Researcher: The target is a bacterial stress-response A/B barrel domain-containing protein, or possibly one domain of it. Its binding site is mostly helical, with some strand and loop residues.

Target sequence: MFSHVVIFWTDPTNPKSADLLIEGAKKYLVPIPGVKMFHIGKMVGSHRPVVDQTYQVALNLVFENKQQQDDYQVHPLHVEFVEKVFKPNCKKVVVYDFA

Starting minibinder, 90 residues: SLSDEELDREVEAVIREARRLRERLGRYYAAALIVMLERMRRGRDRAAAAGIFDFWKRARALLEEGRNEEARRAFKRFARAYRDSTGGRV

The two are predicted to dock like this:
Amino acid sequence: MFSHVVIFWTDPTNPKSADLLIEGAKKYLVPIPGVKMFHIGKMVGSHRPVVDQTYQVALNLVFENKQQQDDYQVHPLHVEFVEKVFKPNCKKVVVYDFA
Amino acid sequence: SLSDEELDREVEAVIREARRLRERLGRYYAAALIVMLERMRRGRDRAAAAGIFDFWKRARALLEEGRNEEARRAFKRFARAYRDSTGGRV
Repeated sequence: MFSHVVIFWTDPTNPKSADLLIEGAKKYLVPIPGVKMFHIGKMVGSHRPVVDQTYQVALNLVFENKQQQDDYQVHPLHVEFVEKVFKPNCKKVVVYDFA
Repeated sequence: SLSDEELDREVEAVIREARRLRERLGRYYAAALIVMLERMRRGRDRAAAAGIFDFWKRARALLEEGRNEEARRAFKRFARAYRDSTGGRV
């Protein structure tokens, strides 16, 4: 199993950025082969100091292995997501990959 | 280096060719190429433009010869290099 977690800080000047990111991720990323689990959602607040609350959207993907994640990264639908959705709506991103 | 007008003409030519060859290349691949071109044109990113045009020249030649899977593999190699240079590893 290979986990790919993406934390997005969306554009604060466009109040629709988080919604556009979520809808675009569903439209372009869900059809890509090899994704075993797909979950995307907005940050959930907490009073606990250890909970990072500075981001707006998180994406959680699971692949069978690293090769399927590598194939996902060059899939034409992923290119569309990056160019039409990610770049226009996000100011910062952090990725956590683990297996 | 291309003027803004020359860049616009080149982009429109590639878009027209990609639409003509859409069935051979594949609709997702053609759509992705067009999206990259439009974003590059909007930003006037001439370094990205050179890379996209070089890729398309090779891919179009393969498609004209009916070597469609080879053109799609060329796209994937280009997409990897493009991602690595532009920070789109999401």

How do the two meet?

Modeller: All structures and outcomes here come from computational predictions, not measurements. Binder helices 2 and 4 cover a nonpolar patch formed by target V74, P76 and V79, with target E83 nearby. The binder's last residue, V90, sits among hydrophobic target residues including F86 and V93.

Researcher: What happens with R39M in helix 2 and R89E in the tail?

Modeller: This mutant is predicted to bind worse, so the start remains the running best. Binder R39 forms a salt bridge with target E83, and R89 with target D97. Both bridges disappear, and the new side chains only graze the target. Either loss could be responsible.

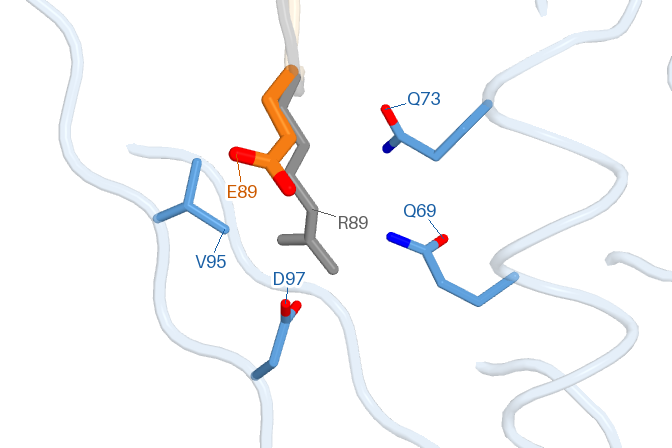
R89E near target Q69, Q73, V95 and D97, with the old side chain gray, the new one orange and target residues blue. In every panel, a dashed line is a polar contact in that particular model; the text goes by what most predictions agree on, which may be fewer bonds.

Researcher: And Y28N, in helix 2?

Modeller: It is predicted to improve binding greatly, and becomes the running best. Tyrosine and asparagine both lie against target P76 and L77, so the contacts don't explain the gain. Perhaps the smaller side chain is easier to accommodate.

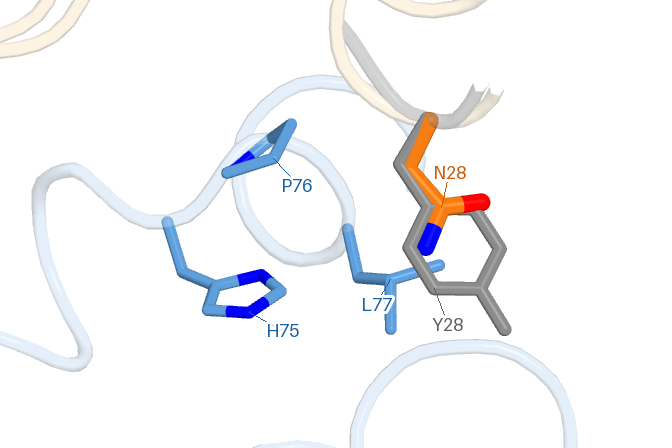
Y28N beside target H75, P76 and L77.

Researcher: With N28 carried forward, what does R39E do?

Modeller: Binding is predicted to be far worse. Arginine pairs with target E83 and touches K87, whereas the mutant cannot be placed reliably on the target. Putting a negative charge beside E83 plausibly turns attraction into repulsion.

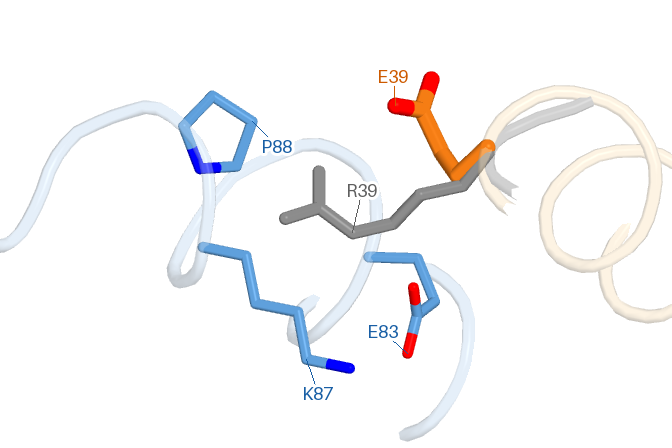
R39E laid onto the earlier design's pose, near target E83, K87 and P88.

Researcher: How about A32M, in the same helix?

Modeller: That substitution is predicted to impair binding severely. Alanine rests against target P76 and V79, and with methionine no dependable complex emerges. A methyl group lets a helix approach closely, and the longer chain probably lacks room.

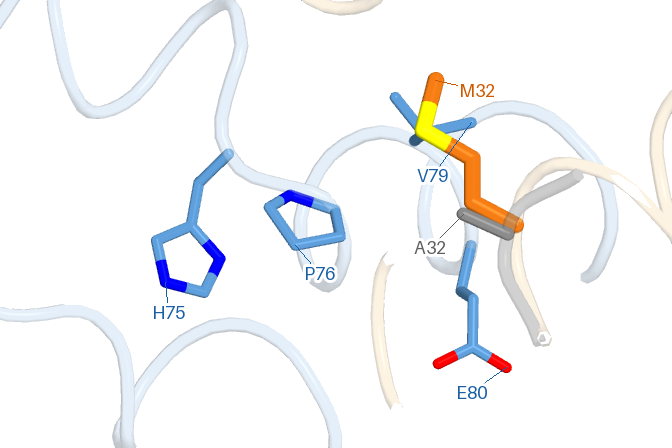
A32M overlaid on the earlier pose, with target H75, P76, V79 and E80.

Researcher: In helix 4, what comes of F75W with R83P?

Modeller: The pair is predicted to bind much worse. Binder F75 covers target P76 and V79; tryptophan keeps P76 and hydrogen-bonds to the V74 backbone, but leaves V79. Proline gives up the hydrogen bond from R83 to target Q73 and may distort the helix. Elsewhere, binder K76 gains a salt bridge to target D71, while binder Y82 loses its hydrogen bond to E83. Neither substitution can be blamed alone.

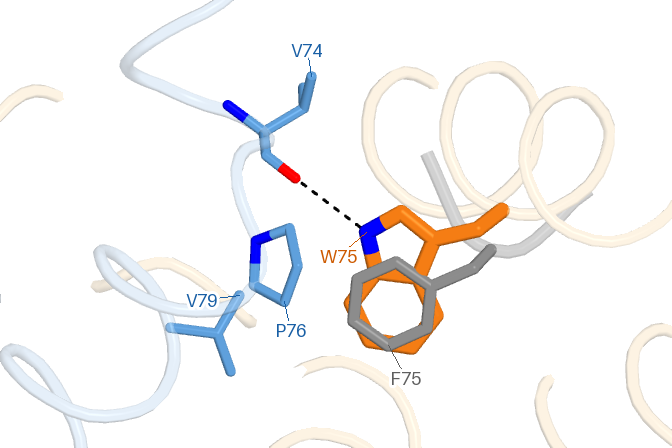
F75W with target V74, P76 and V79.

Researcher: What about R39K?

Modeller: It is predicted to bind worse than the running best. Lysine keeps the salt bridge to target E83 but no longer rests against K87. Hydrogen bonds from binder R83 to target Q73 and binder T86 to target K87 also go. Charge alone apparently doesn't reproduce arginine's fit.

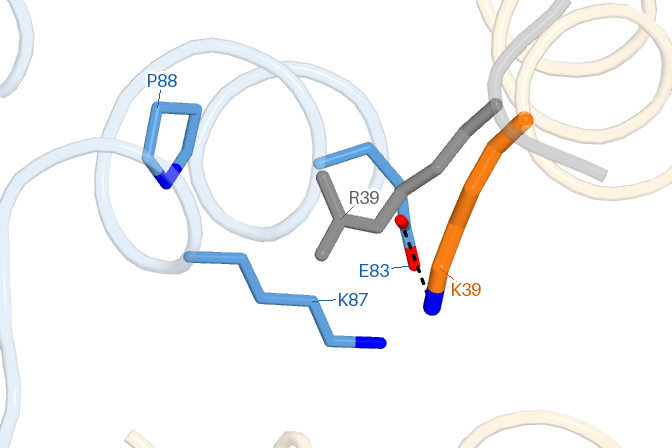
R39K beside target E83, K87 and P88.

Researcher: And Y29H, in helix 2?

Modeller: The prediction is for much worse binding. Tyrosine lies against target P76, and the histidine mutant has no trustworthy placement. Aromatic rings often stack well on proline, and a smaller, more polar ring may serve less well.

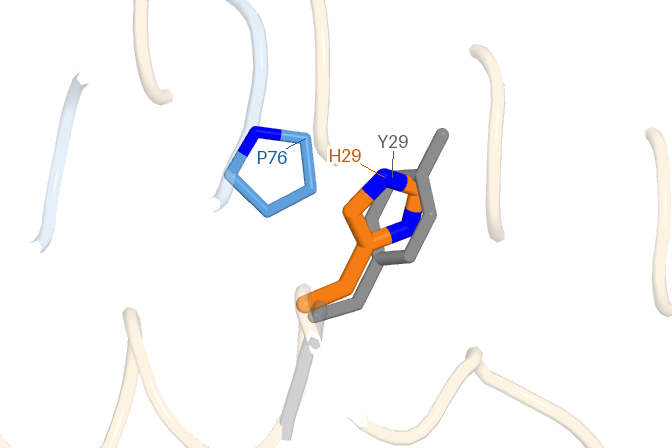
Y29H superimposed on the earlier pose, next to target P76.

Researcher: What does A79R do in helix 4?

Modeller: It is predicted to impair binding sharply. Alanine sits against target V74, while with arginine the binding arrangement becomes uncertain. A long, charged side chain probably fits poorly at this close nonpolar contact.

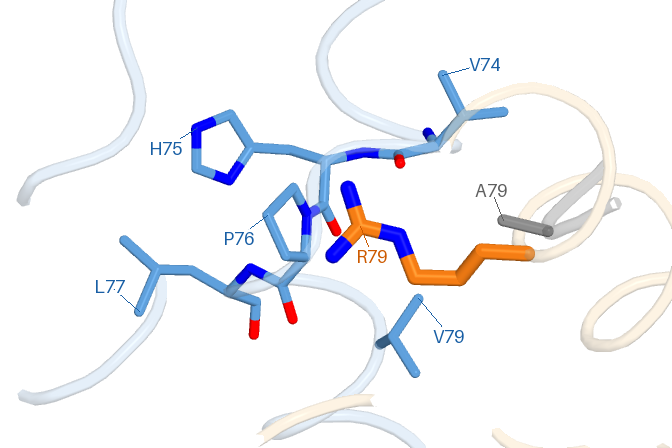
A79R laid onto the earlier pose, among target V74, H75, P76, L77 and V79.

Researcher: How does R39A fare?

Modeller: This mutant is predicted to bind far worse. Alanine hardly reaches target E83, so the salt bridge goes, along with the contact to target K87. Binder T86 also loses its hydrogen bond to K87. In this background, nothing seems to make up for the missing arginine.

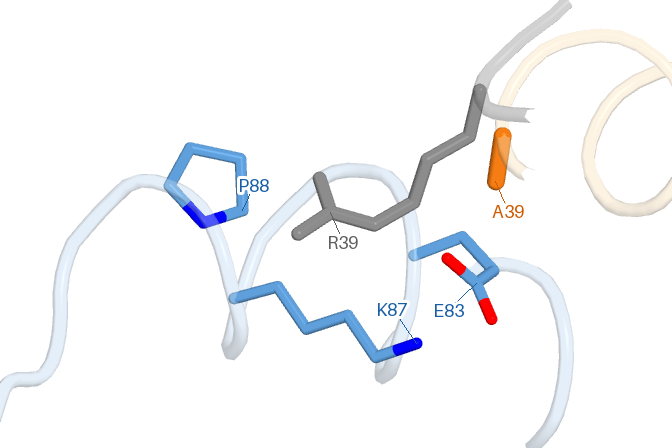
R39A with target E83, K87 and P88.

Researcher: And F75L together with K76E?

Modeller: Together they are predicted to impair binding heavily. In the running best, binder F75 touches target P76 and V79, and binder K76 touches V74. The mutant has no reliable bound structure. Losing the ring may matter, as may placing an acid near target D70 and D71, but the effects can't be separated.

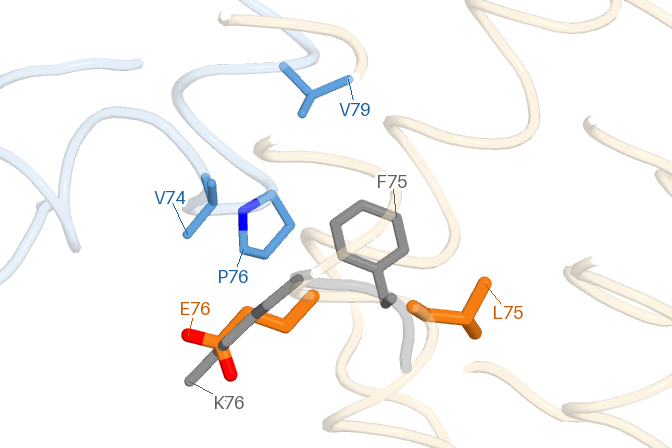
F75L and K76E overlaid on the earlier pose, with target V74, P76 and V79.

Researcher: What is the effect of Y82R, also in helix 4?

Modeller: Predicted binding is worse. Tyrosine leans on target E83 and hydrogen-bonds to it. Arginine forms a salt bridge instead, but brings positive charge close to target K87, and the binder's V90 backbone loses hydrogen bonds to target Q73 and H78. Those costs may outweigh the new ion pair.

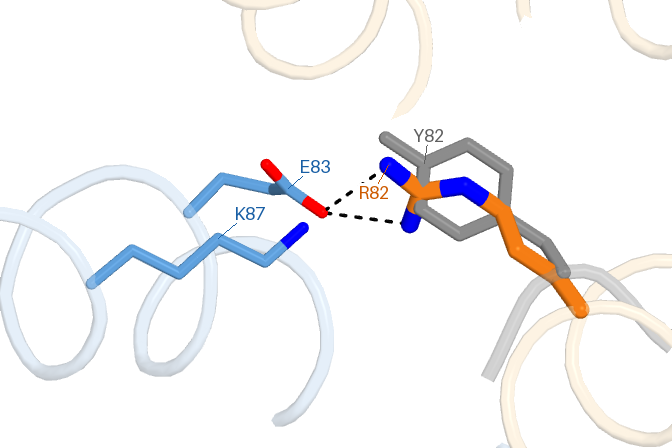
Y82R near target E83 and K87.

Researcher: And R83L, one position along?

Modeller: This one is predicted to bind better, so L83 joins N28 in the running best. A hydrogen bond to target Q73 gives way to nonpolar contact with target V82. Binder R89 picks up a hydrogen bond to Q73, though V90 loses some contacts. Leucine may help by covering hydrophobic surface while, unlike proline, supporting the helix.

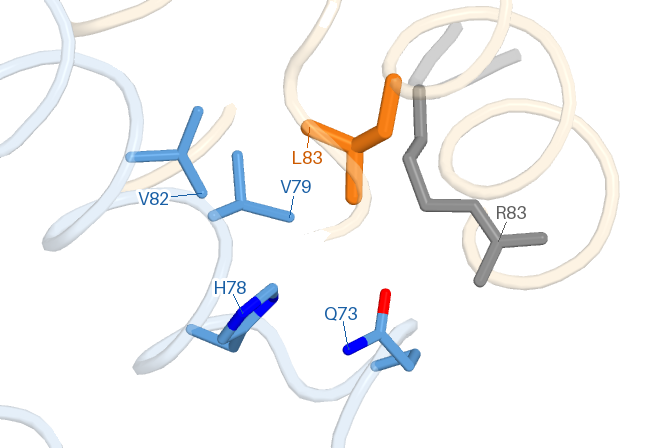
R83L among target Q73, H78, V79 and V82.

Researcher: From there, what do R39G and R80L do?

Modeller: They are predicted to improve binding, and both enter the running best. Glycine gives up the salt bridge to target E83. On helix 4, where R80 touches only target V74, leucine spans D70, Q73 and V74. Helix 2 contacts also change: binder A31 meets target P76 and V35 meets V79 and E80, while Y29 leaves P76. Leucine's broader contact may offset the lost bridge, but neither substitution appears alone. R39 is evidently dispensable in this combination.

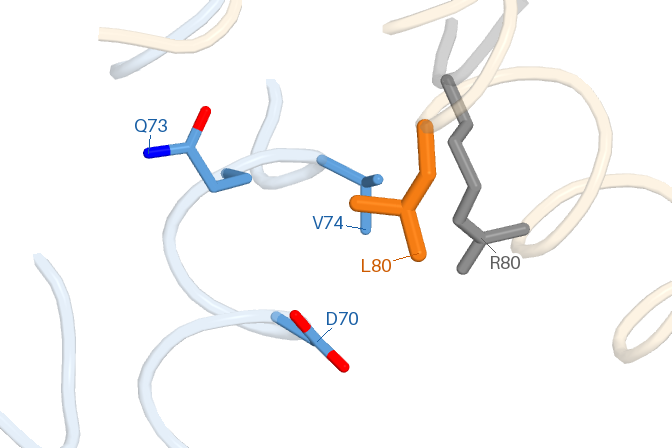
R80L beside target D70, Q73 and V74.

Researcher: What about L80K with V90F?

Modeller: That mutant is predicted to bind worse. Lysine keeps only the target V74 contact, much like the original arginine. Phenylalanine adds target F8, F81 and V82 to valine's F86 and V93 contacts, but the backbone hydrogen bond to Q73 is lost and the binder shifts. The extra hydrophobic contact at the tail doesn't give the pair a net gain.

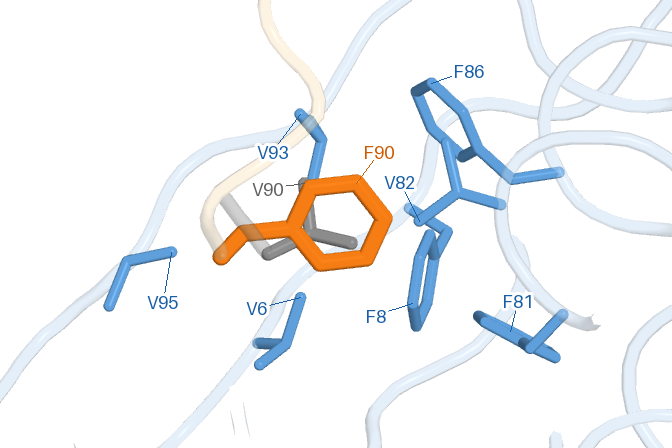
V90F among target V6, F8, F81, V82, F86, V93 and V95.

Researcher: How does R89L compare?

Modeller: It is predicted to impair binding. In the running best, binder R89 touches target Q73 and forms a salt bridge with D70, despite the nearby positive K66. Leucine retains only Q73, and binder L83 loses its own contact with that residue. The bridge seems worth the neighbouring repulsion.

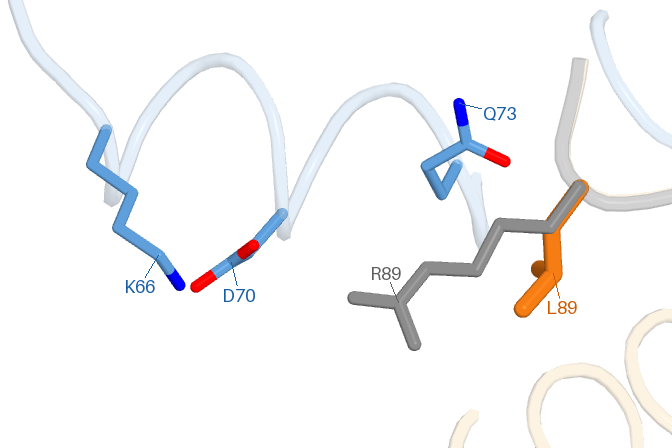
R89L with target K66, D70 and Q73.

Researcher: And A31M with L80Y?

Modeller: Much worse binding is predicted. Methionine touches target P76, as alanine does. Tyrosine hydrogen-bonds to target D70 and still meets Q73, but leaves V74, and binder R89 loses its salt bridge to D70. Added bulk at either position could be the cause.

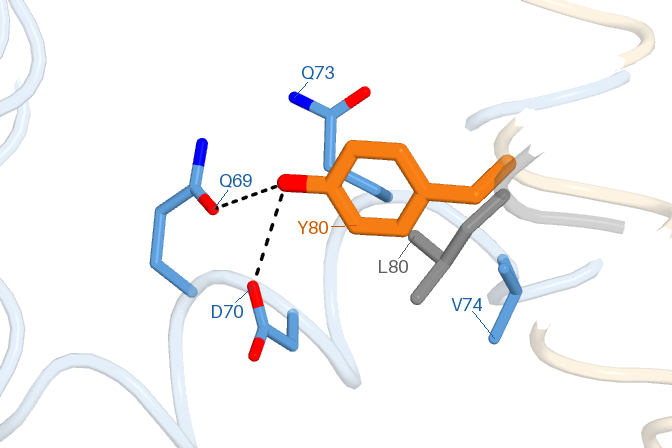
L80Y near target Q69, D70, Q73 and V74.

Researcher: Which design comes out best overall?

Modeller: The one carrying Y28N, R39G, R80L and R83L. It is predicted to bind far better than the start, and its interface is modelled with confidence.

Its sequence: SLSDEELDREVEAVIREARRLRERLGRNYAAALIVMLEGMRRGRDRAAAAGIFDFWKRARALLEEGRNEEARRAFKRFALAYLDSTGGRV

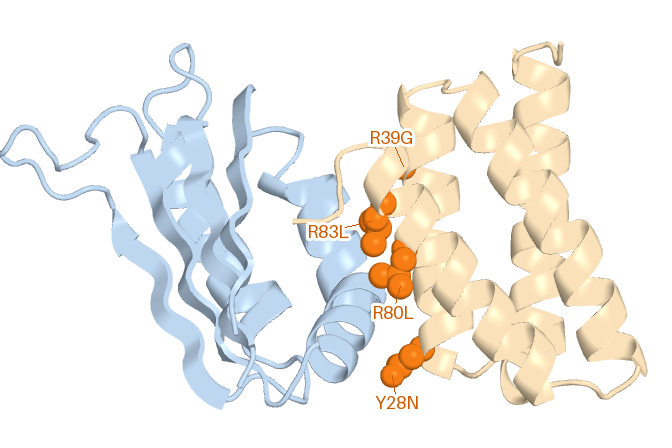
The whole final complex, with the target pale blue, the binder pale orange and side chains that differ from the start as orange spheres.

Researcher: So what does this target want from a binder?

Modeller: The predictions favor close, largely nonpolar contact around target V74, P76 and V79. On binder helix 2, N28, A31 and A32 meet P76, Y29 meets V74, and V35 covers V79 and E80. On helix 4, A79 rests on V74. Binder positions 32 and 79 do better small, while 28 prefers asparagine to tyrosine and 29 prefers tyrosine to histidine.

The best design also has leucines at 80 and 83 around target Q73, and positive K76 and R89 paired with target D71 and D70, respectively. Binder V90 holds the tail against target F86 and V93, with backbone hydrogen bonds to Q73 and H78. At binder position 39, arginine beats every single substitution tried, yet glycine works alongside L80 and L83.

The predictions argue against long side chains at binder 32 and 79, an acid facing target E83, and arginine at binder 82 beside target K87. Paired substitutions give more tentative warnings against proline in helix 4, replacing F75, and lysine or tyrosine at 80. A new hydrogen bond or salt bridge is not enough reason to favor a substitution if existing contacts are lost with it.